The target is a MurR/RpiR family transcriptional regulator from an unclassified Rhizobium.

Target sequence: MVRAQSRLCAPKDLEAFRQMIATRLLVFPDRSERVARLALDRPEAIAFGTLQSVARECAVANTTVFRAAQAAGFDGFADFRMMFIRHVRSRHKEK

Starting nanobody, numbered sequentially along the chain: DVQLQASGGGSVQAGGSLRLSCVASQNLDDDYSWGWYRQVPGSQRERVALIFDDDTRYAGSVEGRFTISRDNAKNSIYLQMNNLKPEDSAVYYCRAQDADSYWGQGTQVTVSS

Predicted starting complex, target first:
């Protein structure tokens, strides 16, 4: 495991994110669980979204989306989103 | 493209104070979160403080001594650094992120014992 993620426990990819939730290494309290559920159910909604569009889709405050990114071990929405962008790109590699 | 300009670094004796400023070249909306990071030569850049709306987070090593704040009217964030220690010496970088992420140029902070 790359040491750069150890202090924040940020998952390296979507599979790690899914496993950390399943084993309760990551816990999303209150309404932030809605963001985590969206991320697992439709990762493209995060990958192509903004903080505002994700908040609207989950019917949560913008601060809840920021807090969900923090709970997942990321500094903000762009860092959180990048994991999902990489996931989507790896499934749709080019021509 | 958005540019961030960090300033306010300098040299100070241990126990002293400094205030860093970071201004964006364009108005960034309320959905952006901001942060201060620092880096010493040979180490990875580390998070110092984050702010989104009224939500603030701090590295344990600076909590109680540093305060991040945001002034949306000035497209700016600040880092008030009190009770500075030699281990706080680093190049400090500001960052703003939403879907996109922008980094400022560094400003040097040097704390002598």
């Amino acid at each position: 495991m790359v040491r750069a993620q150890s202090r924040l426990c940020a998952p390296k990819d979507l599979e790690a994110f899914r496993q950390m939730i399943a084993t309760r290494l990551l816990v999303f309290p209150d309404r932030s669980e809605r963001v985590a559920r969206l991320a697992l159910d439709r990762p493209e909604a995060i990958a192509f979204g903004t903080l505002q569009s994700v908040a609207r889709e989950c019917a949560v405050a913008n601060t809840t989306v920021f807090r969900a990114a923090q709970a997942a071990g990321f500094d903000g929405f762009a860092d959180f989103r990048m994991m999902f962008i990489r996931h989507v790109r790896s499934r749709h590699k080019e021509k | 493209d958005v540019q961030l300009q960090a300033s306010g670094g300098g040299s100070v004796q241990a126990g002293g104070s400094l205030r860093l400023s970071c201004v964006a070249s364009q108005n960034l909306d309320d959905d952006y979160s901001w942060g201060w990071y620092r880096q010493v030569p040979g180490s990875q850049r580390e998070r110092v403080a984050l702010i989104f709306d009224d939500d603030t987070r701090y590295a344990g090593s600076v909590e109680g001594r540093f305060t991040i704040s945001r002034d949306n009217a000035k497209n700016s964030i600040y880092l008030q650094m009190n009770n500075l220690k030699p281990e706080d010496s680093a190049v400090y970088y500001c960052r703003a992120q939403d879907a996109d992420s922008y980094w400022g140029q560094g400003t040097q902070v040097t704390v002598s014992s």

All structures and effects described here come from comparing computed models, and none has been measured.

If S101L is introduced, the starting sequence is predicted to remain the better binder. Ser101, in CDR3, only grazes target Ala78, whereas leucine rests against it. Elsewhere, binder Asp31 gains a hydrogen bond to target Gln52, and binder Arg95 a salt bridge to target Asp75. These added contacts do not explain the decline, and the mutation is dropped.

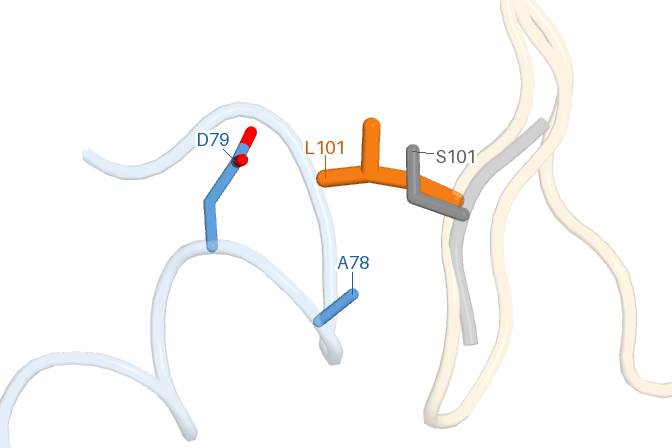
S101L near target Ala78 and Asp79, with the old side chain in gray, the new one in orange and target residues in blue. Each close-up shows one of several predicted models, with close polar atoms joined by dashes; some don't hold up in repeat predictions, and the text doesn't count them.

The F52I+R57S+Q97F mutant is computed to be severely impaired, with no reliable bound structure. In the parent sequence, CDR2 Phe52 lies against target Leu51, Asn62, Thr63 and Phe66, and CDR2 Arg57 against target Gln70. CDR3 Gln97 hydrogen bonds to the backbone of target Ala78 and Asp79. Isoleucine offers a smaller, branched surface and phenylalanine cannot form side-chain hydrogen bonds, but no single mutation can be blamed.

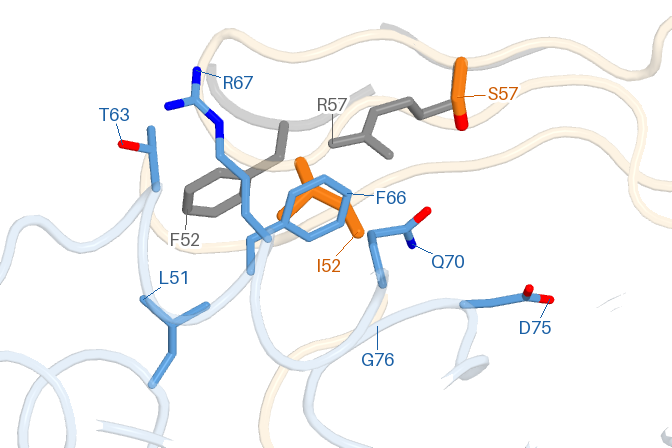
F52I and R57S, overlaid on the parent pose, with target Leu51, Thr63, Phe66, Arg67 and Gln70.

Relative to the parent sequence, R57Q+R95S+Q97Y greatly weakens the predicted association, and the binder cannot be placed with confidence. Glutamine removes the positive charge that binder Arg57 holds near target Arg67, which could be helpful. However, serine cannot reproduce the salt bridge from CDR3 Arg95 to target Asp79, and tyrosine replaces the backbone-binding amide of binder Gln97. These effects cannot be separated here.

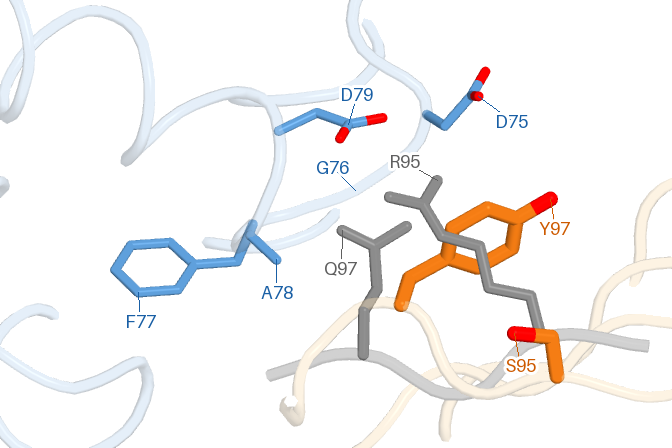
Q97Y and R95S with target Asp75, Gly76, Phe77, Ala78 and Asp79.

With L50W+D55E+D98R, the mutant is expected to fall far behind the parent sequence, and its binding mode is unresolved. In CDR2, Leu50 normally touches target Asp75, while Asp55 lies against target Phe66 and pairs with Arg67. CDR3 Asp98 hydrogen bonds to the backbone of target Leu51. All the replacements are larger, and arginine also reverses a charge, so crowding and lost polar contacts are both possible causes.

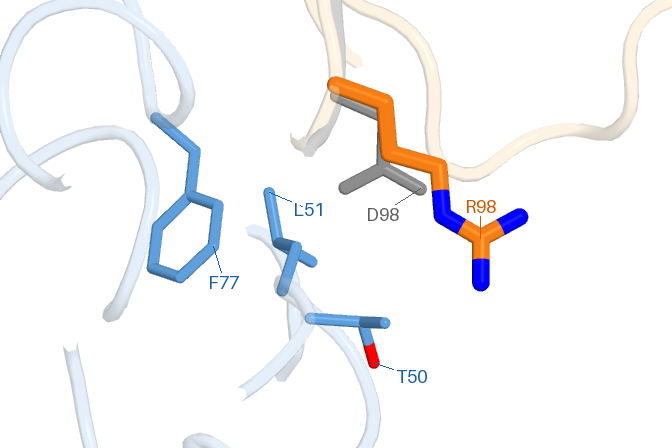
D98R, overlaid on the parent pose, with target Thr50, Leu51 and Phe77.

For D31N, the prediction is an improved binder. Asp31, in CDR1, contacts target Leu51 and hydrogen bonds to Asn62. Asparagine keeps the hydrogen bond and gives up the Leu51 contact. The gain may come from removing a charge beside a nonpolar side chain, since a carboxylate is costly to shield from water without a positive partner. This mutant becomes the parent sequence.

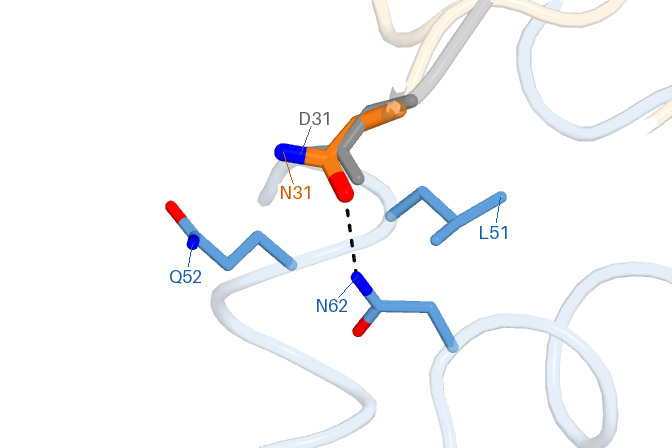
D31N with target Leu51, Gln52 and Asn62.

Compared with this new parent, N31L+D55Y+R95Y sharply reduces predicted binding and yields no dependable complex. Leucine cannot make the hydrogen bond from binder Asn31 to target Asn62. The tyrosines remove the charges that pair binder Asp55 with target Arg67 and binder Arg95 with target Asp79. Larger nonpolar surfaces seem a poor exchange for these polar interactions, though the cost of each is unknown.

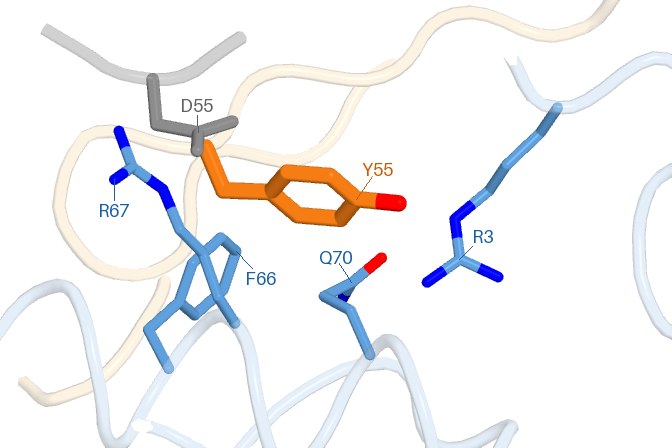
D55Y, overlaid on the parent pose, with target Arg3, Phe66, Arg67 and Gln70.

If F52M is made alone, the parent sequence is expected to be much the better binder, and the mutant's position on the target is uncertain. Methionine is hydrophobic but more flexible than phenylalanine. In this background, it may be less able to settle the binder against target Leu51, Asn62, Thr63 and Phe66.

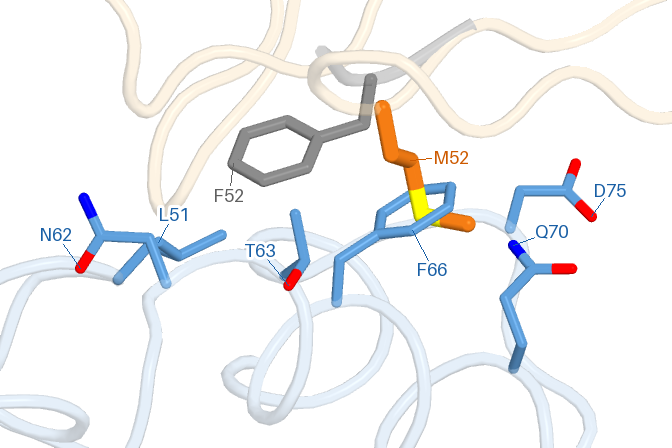
F52M, overlaid on the parent pose, with target Leu51, Asn62, Thr63 and Phe66.

The D100Y mutant is modelled as a roughly equivalent binder. Both aspartate and tyrosine at this CDR3 position only skim target Ala78 and Arg81, which may be why so different a side chain is tolerated. Binder Asn31 gains a hydrogen bond to target Gln52, and binder Gln97 one to the backbone of target Phe77, without a clear net benefit. Asp100 is retained.

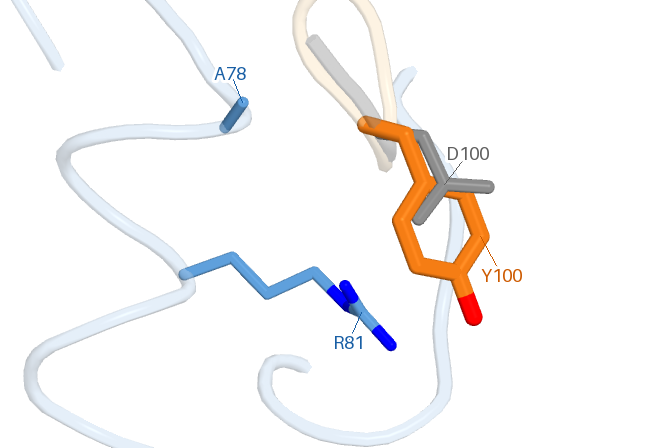
D100Y with target Ala78 and Arg81.

Relative to the parent sequence, D98S weakens the modelled association. The main-chain hydrogen bond between binder position 98 and target Ala78 survives, but the shorter serine no longer bonds to the backbone of target Leu51. Neighboring binder Ala99 also loses contact with target Thr50. A new hydrogen bond from binder Asn31 to target Gln52 apparently does not compensate, suggesting that side-chain reach matters at position 98.

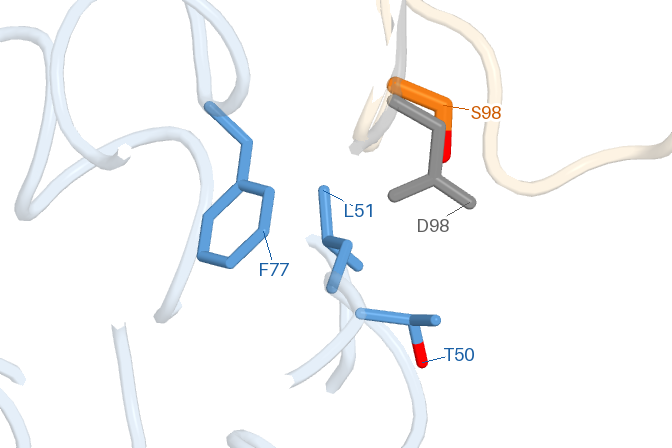
D98S with target Thr50, Leu51 and Phe77.

With A99D, the mutant is predicted to be outperformed by the parent sequence. CDR3 Ala99 fits against target Thr50 and Arg81, and its backbone hydrogen bonds to Arg81. Aspartate keeps that bond and the Thr50 contact, but loses the packing against Arg81 and forms no salt bridge with it. It instead bonds to the backbone of target Leu51, which binder Asp98 releases, so the adjacent carboxylates may compete. Binder Asp55 also loses contact with target Phe66.

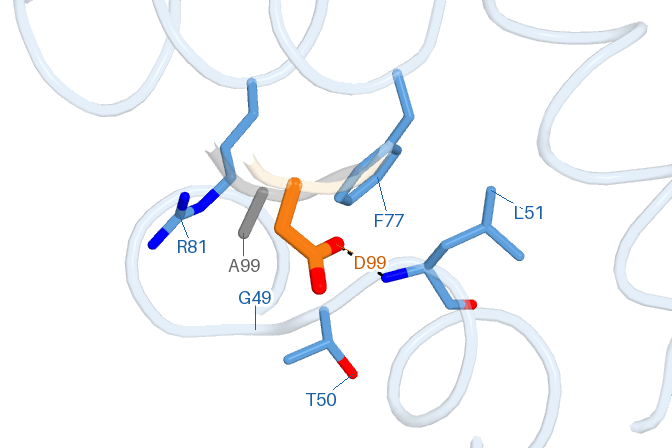
A99D with target Gly49, Thr50, Leu51, Phe77 and Arg81.

For F52V+D98S+A99G, the computed result is a greatly impaired binder with no well-defined placement. Each side chain shrinks. Valine has less surface to offer the patch around target Phe66, and glycine removes the methyl group beside target Thr50 and Arg81. D98S is unfavorable alone, but the larger decline here suggests that at least one other mutation contributes.

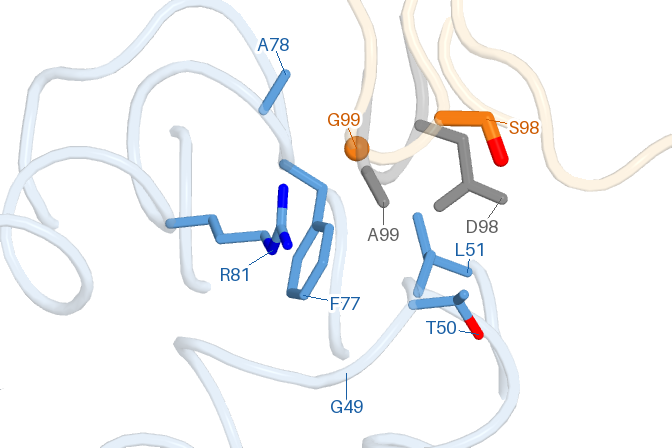
A99G and D98S, overlaid on the parent pose, with target Thr50, Leu51, Ala78 and Arg81.

Against the parent sequence, F52L+R57D+A99M greatly lowers predicted binding, leaving the docking geometry in doubt. Aspartate at binder position 57 could in principle attract target Arg67. At the same time, leucine replaces the aromatic ring at binder position 52, and methionine puts a long chain where binder Ala99 meets target Thr50 and Arg81. Any benefit of the charge reversal is obscured.

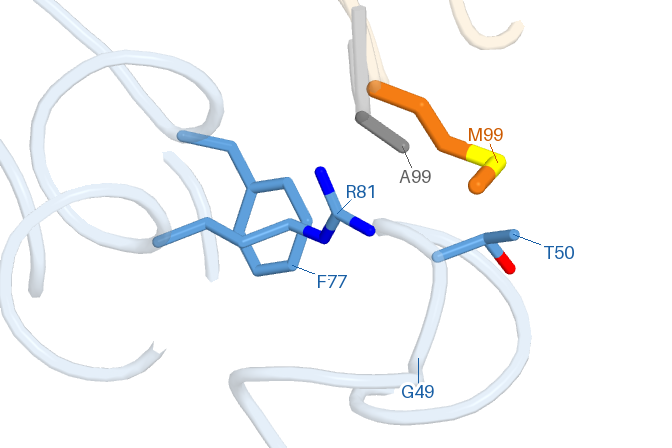
A99M with target Gly49, Thr50, Phe77 and Arg81.

If Q97Y is introduced by itself, the parent sequence is predicted to bind far better, and no trustworthy complex emerges. Binder Gln97 lies along target Gly76 and Ala78 and bonds to the backbone of Ala78 and Asp79. A rigid aromatic ring probably cannot follow this surface or replace the slender amide. This mutation alone could account for the outcome of R57Q+R95S+Q97Y.

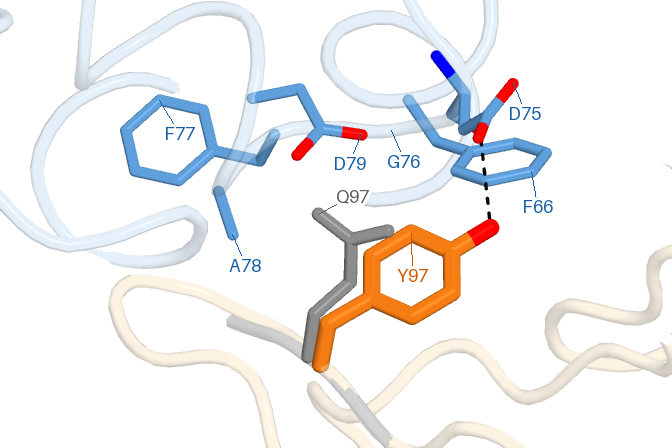
Q97Y with target Phe66, Gly76, Phe77, Ala78 and Asp79.

The L50E mutant is predicted to be a much poorer binder. Binder Leu50 touches target Asp75, whereas glutamate contacts target Phe66, forms a salt bridge with Arg67 and hydrogen bonds to Gln70. Although binder Arg47 and Arg95 gain bonds to target Asp75, binder Asp53, Asp55 and Arg57 lose their packing against target Thr63, Phe66 and Gln70, respectively. The new polar bonds may not repay the cost of enclosing a charge and disturbing CDR2.

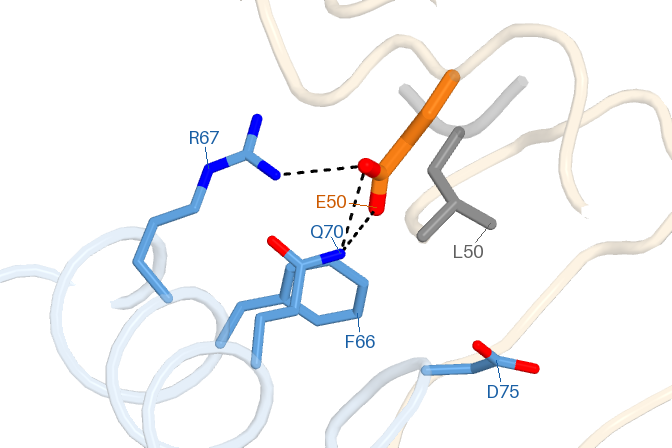
L50E with target Phe66, Arg67, Gln70 and Asp75.

Relative to the parent sequence, F52M+R57N+D98N strengthens the predicted association. Binder Met52 covers the same target residues as phenylalanine, and binder Asn98 preserves the bonds to the backbone of target Leu51 and Ala78. Binder Asn57 hydrogen bonds to target Gln70 and no longer places a positive charge near Arg67. Binder Leu50 now also meets target Phe66 and Gln70, and binder Asn31 touches target Gln52.

Relief of charge repulsion is a plausible contributor, but no mutation can be credited individually. Because F52M alone is strongly unfavorable, the suitability of methionine appears to depend on one or both accompanying changes. All three are carried into the parent sequence.

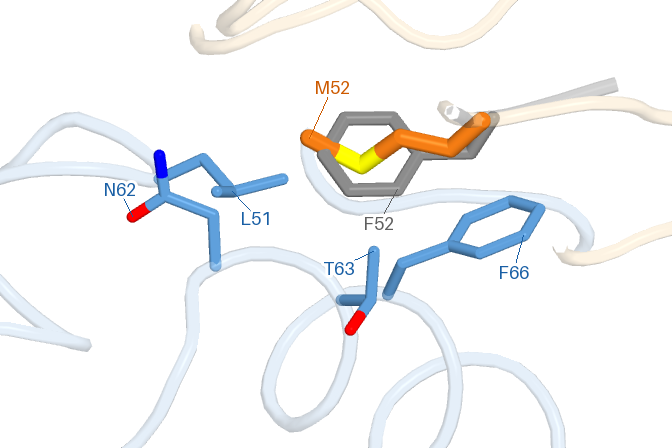
F52M with target Leu51, Asn62, Thr63 and Phe66.

With L50H, the mutant is expected to trail the updated parent by a wide margin. Histidine hydrogen bonds to target Gln70 and the backbone of Asp75, but gives up leucine's packing against Phe66 and Gln70. Binder Arg47 loses its salt bridge to target Asp75, binder Asp55 its contact with target Phe66, and binder Gln97 its bond to the backbone of target Asp79. The polar ring appears to unsettle its surroundings.

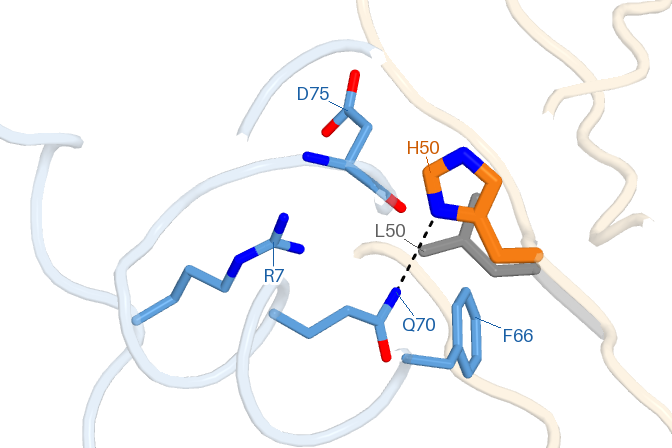
L50H with target Arg7, Phe66, Gln70 and Asp75.

For N31G, the computed verdict is an improved binder. Binder Asn31 touches target Gln52 and hydrogen bonds to Asn62, while glycine makes only glancing contact with these residues and Leu51. Nearby, binder Asp29 gains a hydrogen bond to target Gln52. Removing the side chain may let CDR1 adopt a more suitable shape, and the bond to Asn62 seems dispensable. Gly31 joins the parent sequence.

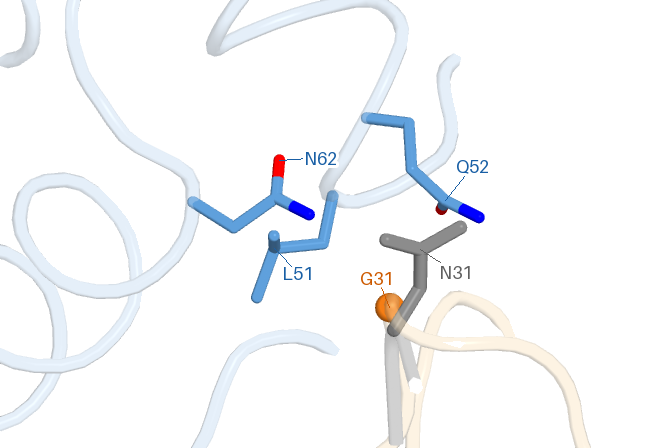
N31G with target Leu51, Gln52 and Asn62.

Compared with the parent sequence, D30Q greatly weakens the modelled association. CDR1 Asp30 only brushes target Gln52 and Asn62, and glutamine brushes Asn62 alone. So small a change in contacts does not explain the effect, although an influence on loop conformation is possible.

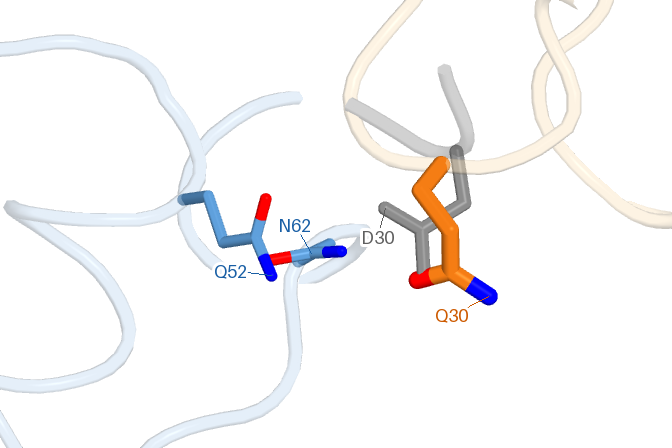
D30Q with target Gln52 and Asn62.

If L50K is made, the parent sequence is predicted to remain far superior. Lysine keeps contact with target Phe66 and Asp75 and forms a salt bridge with Asp75, but loses the contact with Gln70. Framework Arg47 of the binder, which already pairs with that aspartate, no longer packs against it. A second positive charge may be redundant here, and costly beside the Phe66 ring.

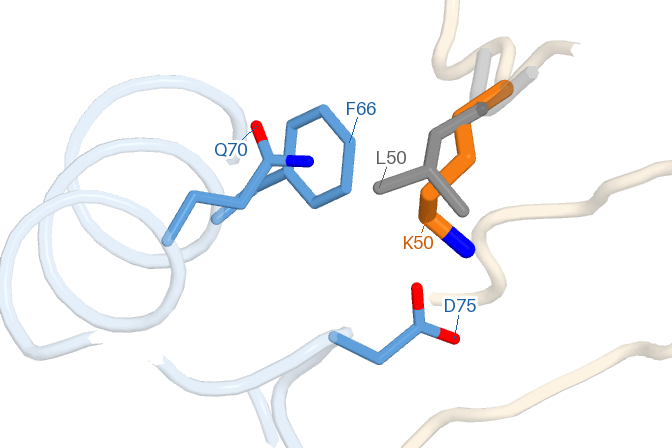
L50K with target Phe66, Gln70 and Asp75.

The best design overall is D31G+F52M+R57N+D98N. It has a confidently modelled interface and is predicted to bind far better than the starting nanobody.

Final sequence: DVQLQASGGGSVQAGGSLRLSCVASQNLDDGYSWGWYRQVPGSQRERVALIMDDDTNYAGSVEGRFTISRDNAKNSIYLQMNNLKPEDSAVYYCRAQNADSYWGQGTQVTVSS

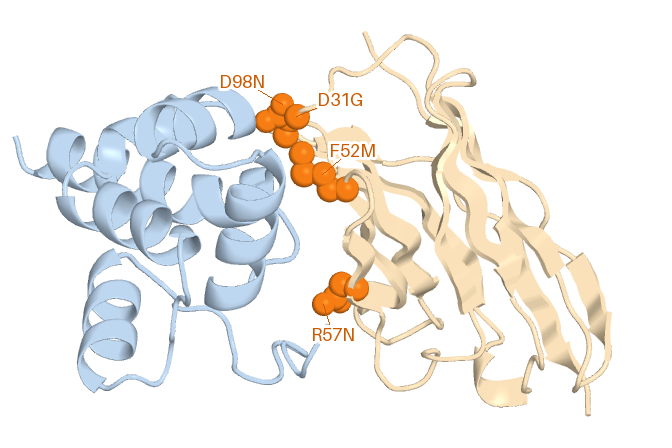
The whole final complex, with the target in pale blue, the binder in pale orange and side chains that differ from the start as orange spheres.

The predictions favor hydrophobic side chains over the helical surface around target Phe66. Binder position 52 spans target Leu51, Asn62, Thr63 and Phe66, and suits phenylalanine, or methionine when accompanied by Asn57 and Asn98. Binder position 50 favors leucine, with acidic, basic and histidine replacements all predicted to bind much worse despite their new polar bonds.

Around this patch, the favored design pairs binder Arg47 with target Asp75, Asp55 with target Arg67, Arg95 with target Asp79 and Asp100 with target Arg81, although position 100 tolerates tyrosine in an earlier background. Binder Tyr37 also hydrogen bonds to target Asp75, and neutral Asn57 to target Gln70. In CDR3, the models favor Gln97 against the backbone of target Phe77 to Asp79, aspartate or asparagine at 98 to reach the backbone of target Leu51, and a small alanine at 99. In CDR1, they favor glycine at 31 and retention of Asp30, with Asp29 bonding to target Gln52.

The predictions argue against tyrosine at binder position 97, serine at 98, aspartate at 99 and leucine at 101, and more generally against adding a contact at the expense of those around it.